# Designing a minibinder against the dehydrogenase fogD

The target is the short-chain dehydrogenase fogD from Aspergillus ruber.

Target sequence: MSTKFALVTGCGQGGIGEALITEYARRGIHAIATVLPAEPSDHLARAGITFFPLDVTNEESVLELKARVQKLTGGRLDVLVNCAGIAYTMTAIDTDVAAVQRMFNVNVFGPMRMVHHFHDMIIKATGAIVNIGSIGGVVPYLYGSSYNATKAALQHWSNTLRVEMAPFDVRVITVISGEVATNILKNDAHRRLPEGSYYSPLAENFRQHVTRTPPRTTDRFQYAANVVAESLRSSPSAWFWYGSQSTLIRFLDMFCWRTVWDSLFWRMFDLGKLKEAHSSKAKKQV

Starting binder: SDDDDELFDEAEIARMAKRIARYASLARNGGKPASAAQQAMAEAFLRVVSREYNGDAEVRRGIRRLGRAESLAEFKETLIDLLMIIF

Modelled complex:
């Protein structure tokens, strides 16, 4: 029986990628982890997991990785998991576009670069591509306009990729991830509204949002067990909804009225308080 | 009440799912009958929420109110109330 190879982007300690790579290794698959060049890798070394540096935003870094993986595998790759991602929490009108461009480069163009350079190895193996999306790609969460845009773009690109790759018997799985216990939110917890923002009446709501611990999260190893299992099926789901609240969100998205999110988030994010503050200010100017 | 502390039986799930699916269809599709897919998803929704929030009497009361809604406006209001408890 020939050895299978799985490559996972974004395997930093405490994240989804670490959990995924650990699960591939546990199943006897030759797991190939990646971390940013400056990122710690001791967790992978202690686990005996093959790892290489990768910056998905850097074309030369992707080419260097391809050369190493090609040598290791003999030019075949059974699974590619595009898991590397970053967050950016801000209102749409207060967004720094340069920060958004960086986030698109990681969350969207990164997977595009990976597939562009690795498709020959994946086709040779009749393999699978797993794109780690988010409920943010379907739900208009407040202060996530740009992050949600990257996940919507990734998910739609993934859907087209699935159709295009089908003639080669390559499966493409779009994962719609619910809330998973990871460290991605910690990297963004420092965010604050800019001085003079129209949203300043909600500044405490914003602070609580970026520092929150979600009340219901999926254990990242349980999440990994299910995503890895799905990636190895001969006929996997095209859209794999997994994680906290994903069934609820799937029902709302597919079957409820189109603006249910507007009604919910008006109450959840206390937008009435903002409206009242704005209206009172406008009346004083008259 | 004791009903608020117990899992829904199969007949109760089916009855509530049919009503939920009907109002979801009315809200989304303007009065068209609920499709078989909408009914199946409403059943899946009820089973998952009941299991995942087992022991939460407020959630079970919210589900019952949703399944007993008598107008589109009541359905929408009770759905948002339930979601505010869950989220």

Every structure and binding outcome here is a computed prediction, and none has been measured.

## 1. Positions 76 and 80

The starting binder is our first reference, meaning the best design so far. We put asparagine in place of its Lys76 and methionine in place of Ile80. Both old residues touch the target's Trp257, and Ile80 also meets Ser263, Leu264 and Arg267.

Predicted affinity is lower than the reference's. The variant cannot be placed reliably, so its contacts offer no explanation.

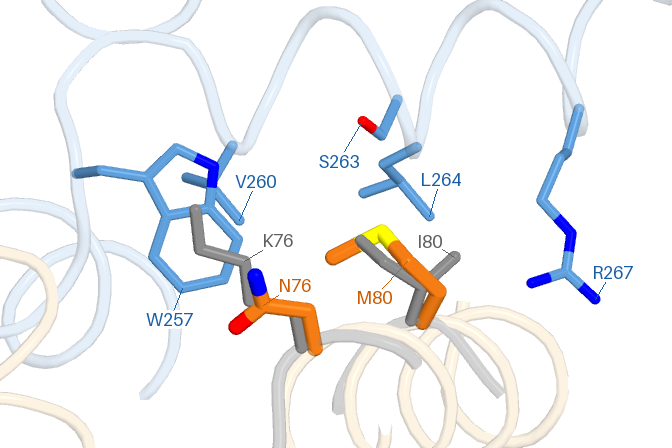
Methionine in place of Ile80 and asparagine in place of Lys76 near target Trp257, Leu264 and Arg267, with old side chains gray, new ones orange and target residues blue. In every panel, a dashed line is a polar contact in that particular model; the text counts only contacts that most of the models share.

## 2. Positions 52, 79 and 87

Next come glutamine in place of Glu52, serine in place of Leu79 and tyrosine in place of Phe87. Glu52 grazes the target's Arg216, Leu79 touches Leu252 and Trp257, and Phe87 lies against Gln245, Leu248, Ile249, Leu264 and Met268.

With these swaps, binding is likely to be poorer. No dependable pose emerges, but hydroxyl groups at 79 and 87 may suit such greasy surroundings badly.

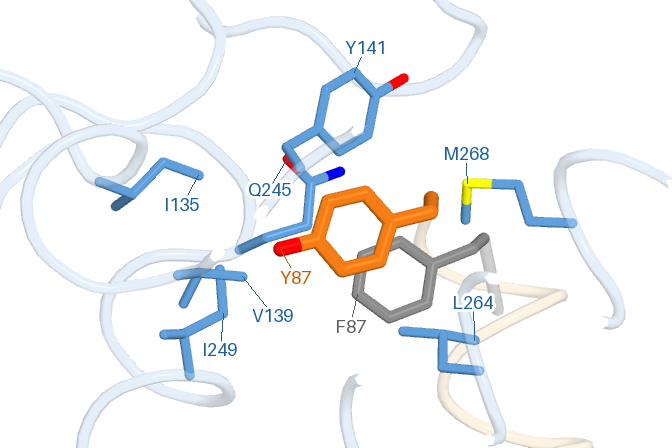
Tyrosine in place of Phe87, with target Tyr141, Ile249, Leu264 and Met268.

## 3. Position 41

We try arginine in place of Met41, which rests on the target's Arg250, Phe251 and Phe255.

Once it is introduced, binding is expected to stay about the same. Arg41 keeps only Phe255, while the binder's Ala24, Ile86 and Phe87 gain contacts that may compensate. The reference stands.

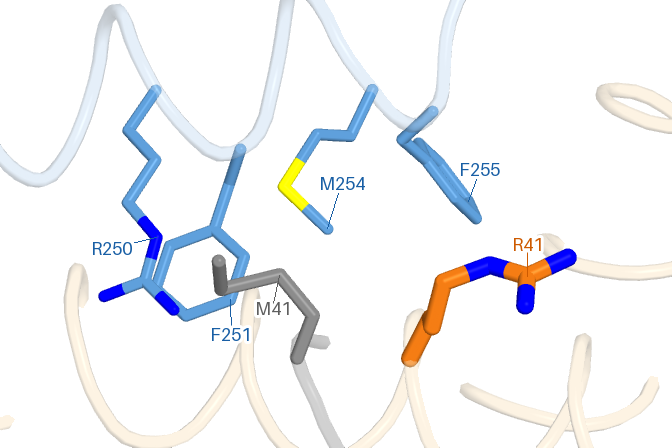
Arginine in place of Met41, with target Arg250, Phe251 and Phe255.

## 4. Positions 27, 38 and 45

This variant has glycine in place of Ala27, serine in place of Gln38 and methionine in place of Phe45. On the target, Ala27 touches Trp257, Gln38 touches Phe255, and Phe45 touches Leu248 and Phe251.

Versus the reference, it is predicted to bind better, and all three swaps carry forward. Gly27 only brushes Trp257, Ser38 keeps Phe255, and Met45 adds Thr247. The binder's Ala24 and Ala42 now reach Phe251. Smaller or more flexible side chains may let the helices settle closer, though no single swap can be credited.

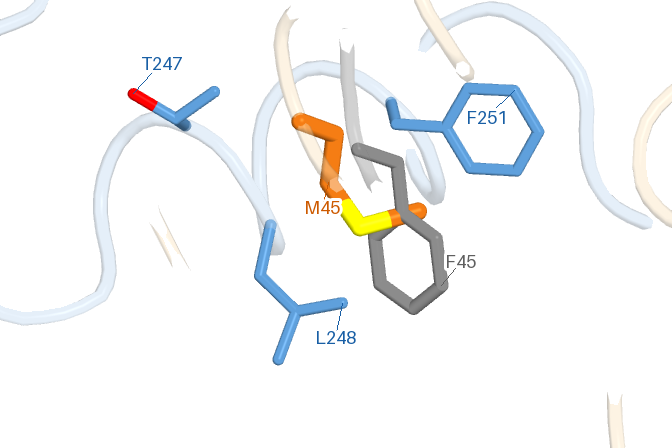
Methionine in place of Phe45, with target Thr247, Leu248 and Phe251.

## 5. Positions 42 and 52

Take valine in place of Ala42, which touches the target's Phe251, and glycine in place of Glu52, which skims Arg216 and Gln245.

The variant's predicted affinity is lower. Neither new residue holds a consistent target contact. Both are poorer helix formers than those they replace, which may unsettle the binder's second helix.

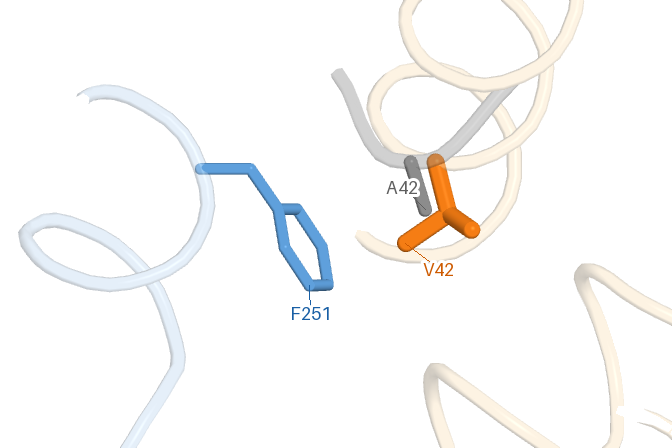
Valine in place of Ala42, with target Phe251.

## 6. Positions 24, 38 and 84

Now we put valine in place of Ala24, threonine in place of Ser38 and isoleucine in place of Met84. Ala24 meets the target's Phe251 and Cys256, Ser38 meets Phe255, and Met84 meets Leu264, Arg267 and Met268.

If these swaps are made, binding is likely to be better, and this becomes the reference. Val24 adds Phe255, Thr38 keeps it, and Ile84 loses Met268. The binder's Glu58 gains a salt bridge to target Arg216, and its Glu52 a hydrogen bond to the Gln245 backbone. These distant contacts may contribute, but the swaps cannot be judged separately.

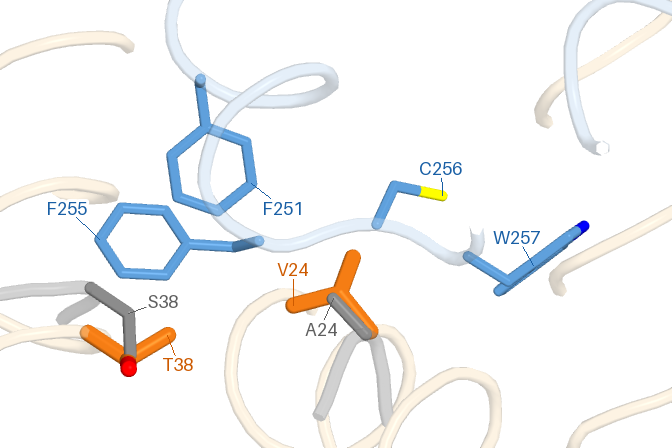
Valine in place of Ala24 and threonine in place of Ser38, with target Phe251, Phe255 and Cys256.

## 7. Positions 27, 49 and 86

Consider serine in place of Gly27, leucine in place of Val49 and phenylalanine in place of Ile86. Gly27 lightly touches the target's Trp257, Val49 grazes Thr247 and Leu248, and Ile86 rests on Gln245 with a backbone hydrogen bond.

With these introduced, binding is predicted to weaken sharply. Yet Ser27 lies against Trp257, Leu49 meets Thr247, and Phe86 adds Arg216 and Leu248. The binder's Val24 loses Phe251, so the added bulk may shift the fit.

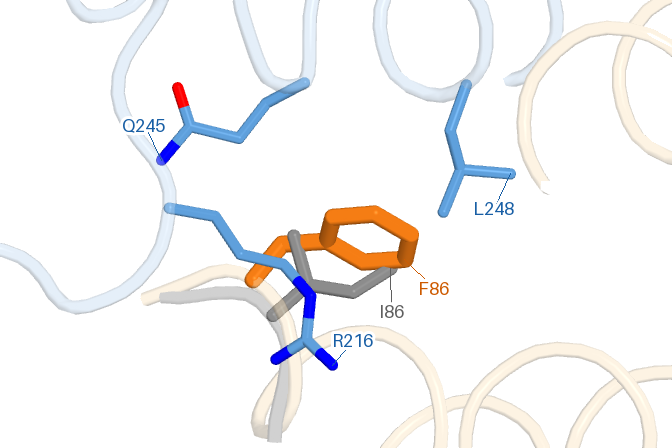
Phenylalanine in place of Ile86, with target Arg216, Gln245 and Leu248.

## 8. Positions 56, 85 and 87

We put tyrosine in place of Asp56, valine in place of Ile85 and leucine in place of Phe87. The target's Arg216 forms a salt bridge with Asp56 and a hydrogen bond with the Ile85 backbone, while Phe87 contacts Tyr141, Gln245, Ile249 and Met268.

Against the reference, this variant is predicted to bind far worse. Tyr56 only skims Arg216, Val85 has no lasting contact, and Leu87 retains just Gln245. The binder's Glu58 also loses its salt bridge. Lost charge pairing and lost hydrophobic burial could both matter.

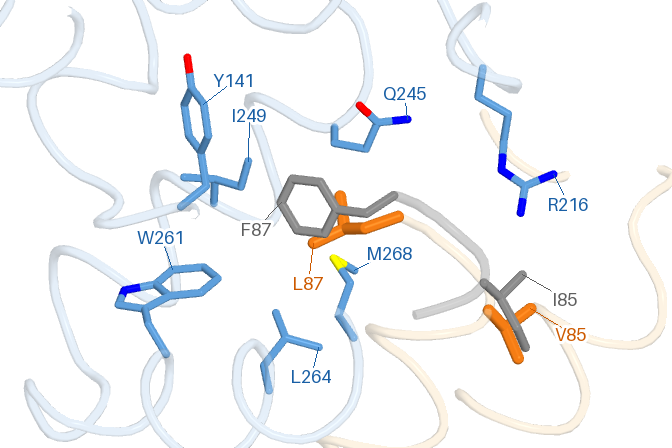
Leucine in place of Phe87 and valine in place of Ile85, with target Tyr141, Arg216, Ile249 and Met268.

## 9. Position 53

Here we have lysine in place of Tyr53, which leans on the target's Arg216.

Predicted affinity falls below the reference's. Lys53 brings a positive charge close to Arg216, and the binder's Asp56 and Glu58 lose their salt bridges to it. Repulsion is the likely cause.

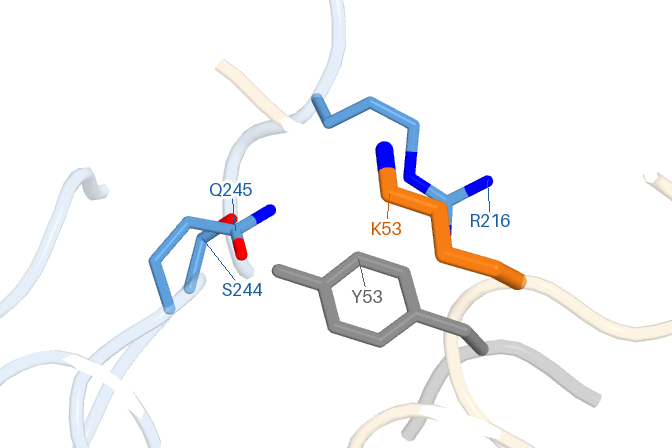
Lysine in place of Tyr53, with target Arg216 and Gln245.

## 10. Positions 45, 84 and 87

This variant carries phenylalanine in place of Met45, phenylalanine in place of Ile84 and leucine in place of Phe87. Met45 touches the target's Thr247, Leu248 and Phe251, Ile84 touches Leu264 and Arg267, and Phe87 touches Tyr141, Gln245, Ile249 and Met268.

With these changes, binding is likely to be much poorer. Phe45 loses Thr247, Phe84 trades Leu264 for Met268, and Leu87 again keeps only Gln245. Leucine may be too small for this site, although it is never tested alone.

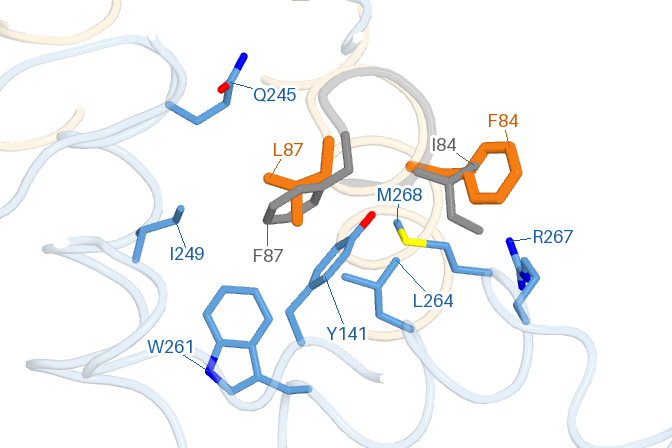
Leucine in place of Phe87 and phenylalanine in place of Ile84, with target Tyr141, Ile249, Leu264 and Met268.

## 11. Position 24

We put alanine in place of Val24, which contacts the target's Phe251, Phe255 and Cys256.

Once this is introduced, binding is expected to improve, giving a new reference. Ala24 touches only Phe251, but the binder's Ala42 and Met45 now reach Phe255. A small residue probably lets the neighboring helix settle there. Variant 6 may thus have gained despite its valine.

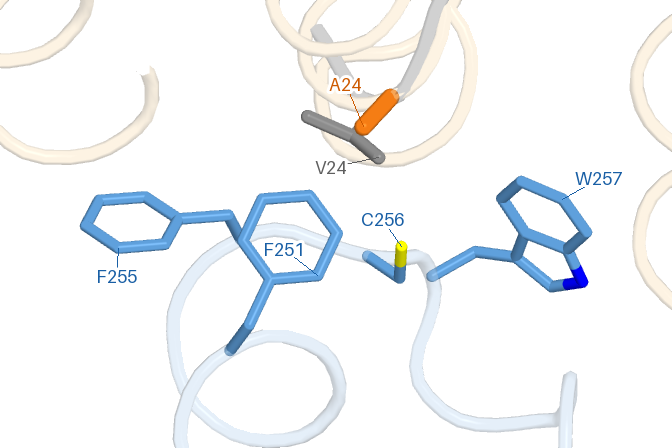
Alanine in place of Val24, with target Phe251, Phe255 and Cys256.

## 12. Position 86

Now take phenylalanine in place of Ile86 alone. The isoleucine touches the target's Gln245 and Leu248, and its backbone hydrogen-bonds to Arg216.

Versus the reference, the variant is predicted to bind far worse. Phe86 lies against all these residues, but its backbone bond moves to Gln245, and the binder's Ala42 loses Phe255. The ring may push the binder out of position, and it could account for the decline in variant 7.

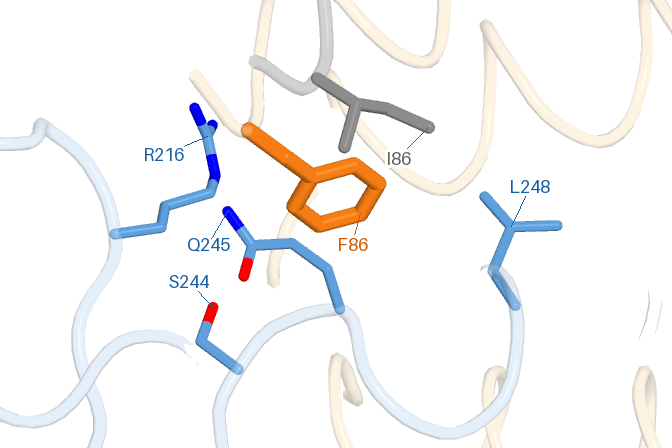
Phenylalanine in place of Ile86, with target Arg216, Gln245 and Leu248.

## 13. Positions 53 and 84

We try glutamate in place of Tyr53 and methionine in place of Ile84. Tyr53 grazes the target's Arg216, Gln245 and Leu248, while Ile84 rests on Leu264, Arg267 and Met268.

Predicted affinity is higher, and both swaps enter the reference. Met84 keeps the same partners, Glu53 merely brushes Gln245, and the binder's Glu58 regains its salt bridge to Arg216. Extra negative charge near that arginine may help, consistent with variant 9, but neither swap is isolated.

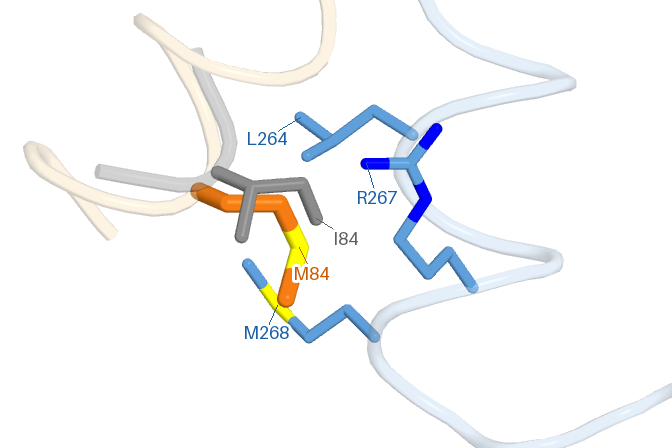
Methionine in place of Ile84, with target Leu264, Arg267 and Met268.

## 14. Positions 45 and 53

Next come phenylalanine in place of Met45 and tryptophan in place of Glu53. Met45 spans the target's Arg250, Phe251, Met254 and Phe255, and Glu53 skims Gln245.

If both are made, binding is likely to be much poorer. Phe45 meets only Leu248 and Phe251, Trp53 lies on Arg216 and Leu248, and the binder's Ala42 loses Phe255. A rigid ring at 45 may be unable to follow the surface as methionine does, though the tryptophan could also be responsible.

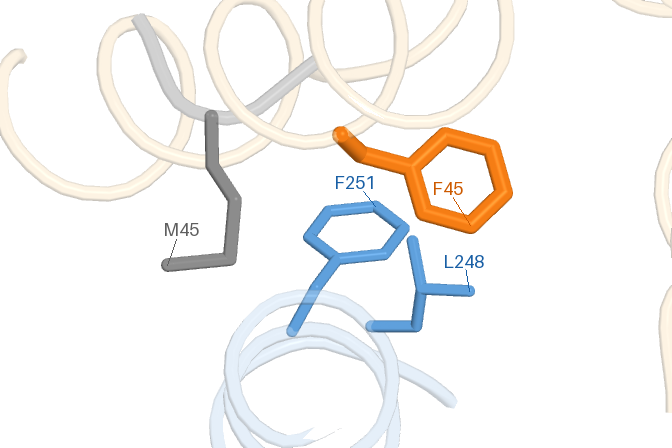
Phenylalanine in place of Met45 near target Leu248 and Phe251, with the old binder laid onto the new pose.

## 15. Positions 49, 77 and 83

We put isoleucine in place of Val49, lysine in place of Glu77 and tyrosine in place of Leu83. Val49 touches the target's Thr247 and Leu248, Glu77 forms a salt bridge with Arg267, and Leu83 meets Leu252, Trp261 and Leu264.

With these introduced, binding is predicted to weaken greatly. The pose is too uncertain to read, but charge reversal beside Arg267 and a bulky polar ring among hydrophobic residues are plausible causes.

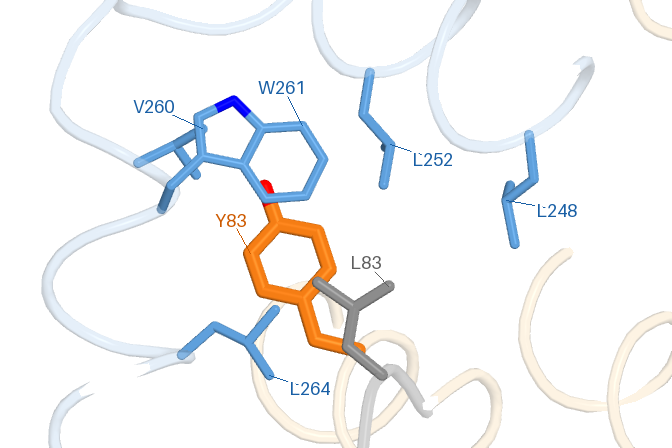
Tyrosine in place of Leu83, with target Leu252, Trp261 and Leu264.

## 16. Positions 42, 77 and 86

This variant has tyrosine in place of Ala42, phenylalanine in place of Glu77 and serine in place of Ile86. The old residues contact the target's Phe255, Arg267 and Gln245, respectively.

Compared with the reference, it is predicted to bind far worse, again without a trustworthy pose. Crowding at 42, the missing charge at 77 or reduced packing at 86 might each contribute.

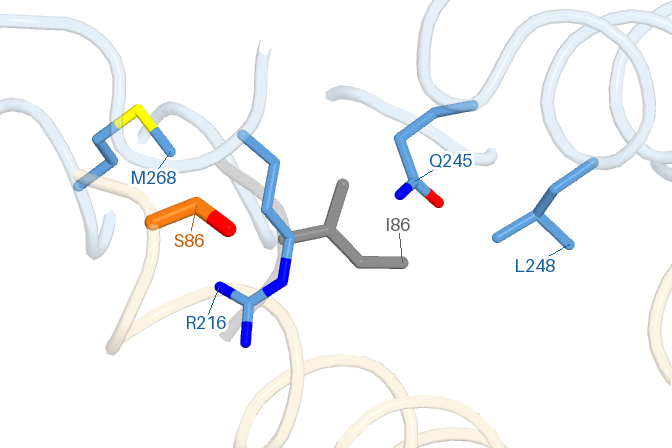
Serine in place of Ile86 near target Arg216, Gln245 and Leu248, with the variant laid onto the earlier design's pose.

## The resulting design

Variant 13 is the best overall. It differs from the start by Gly27, Thr38, Met45 and Glu53, and is predicted to bind far better, with a confidently modelled interface.

Final binder: SDDDDELFDEAEIARMAKRIARYASLGRNGGKPASAATQAMAEAMLRVVSREENGDAEVRRGIRRLGRAESLAEFKETLIDLLMIIF

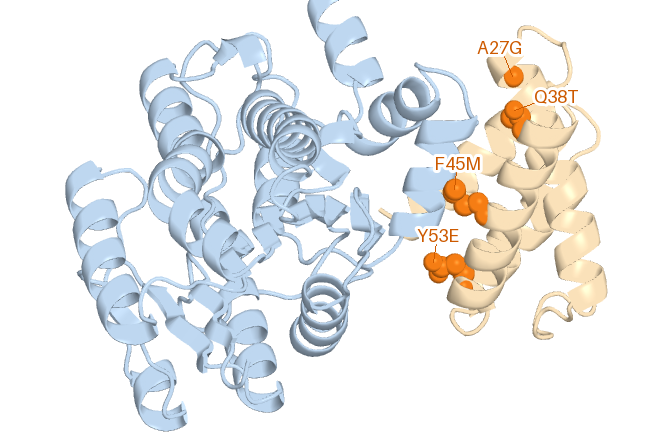
The whole final complex, with the target pale blue, the binder pale orange and side chains that differ from the start as orange spheres.

## What this target wants

The predictions favor a close hydrophobic fit. Around the target's Phe251 and Phe255, they prefer small binder residues at 24 and 42 and flexible methionine at 45, while 41 tolerates arginine. The binder's Arg28, never varied, hydrogen-bonds to the backbone of target Met254 and Cys256.

The binder's Leu79, Ile80, Leu83, Met84 and Phe87 cover the surface that includes target Ile249, Leu252, Trp261, Leu264 and Met268. The models favor keeping these nonpolar, with phenylalanine at 87, although isoleucine at 84 also appears in an improved variant.

They also favor acidic partners for the target's arginines: binder Asp56 and Glu58 for Arg216, and Glu77 and Asp81 for Arg267.

The clearest things to avoid, each predicted to weaken binding on its own, are valine at 24, lysine at 53 and phenylalanine at 86. Leucine at 87, phenylalanine at 45 and loss of the acid at 77 are also suspect, but that evidence comes only from combined swaps.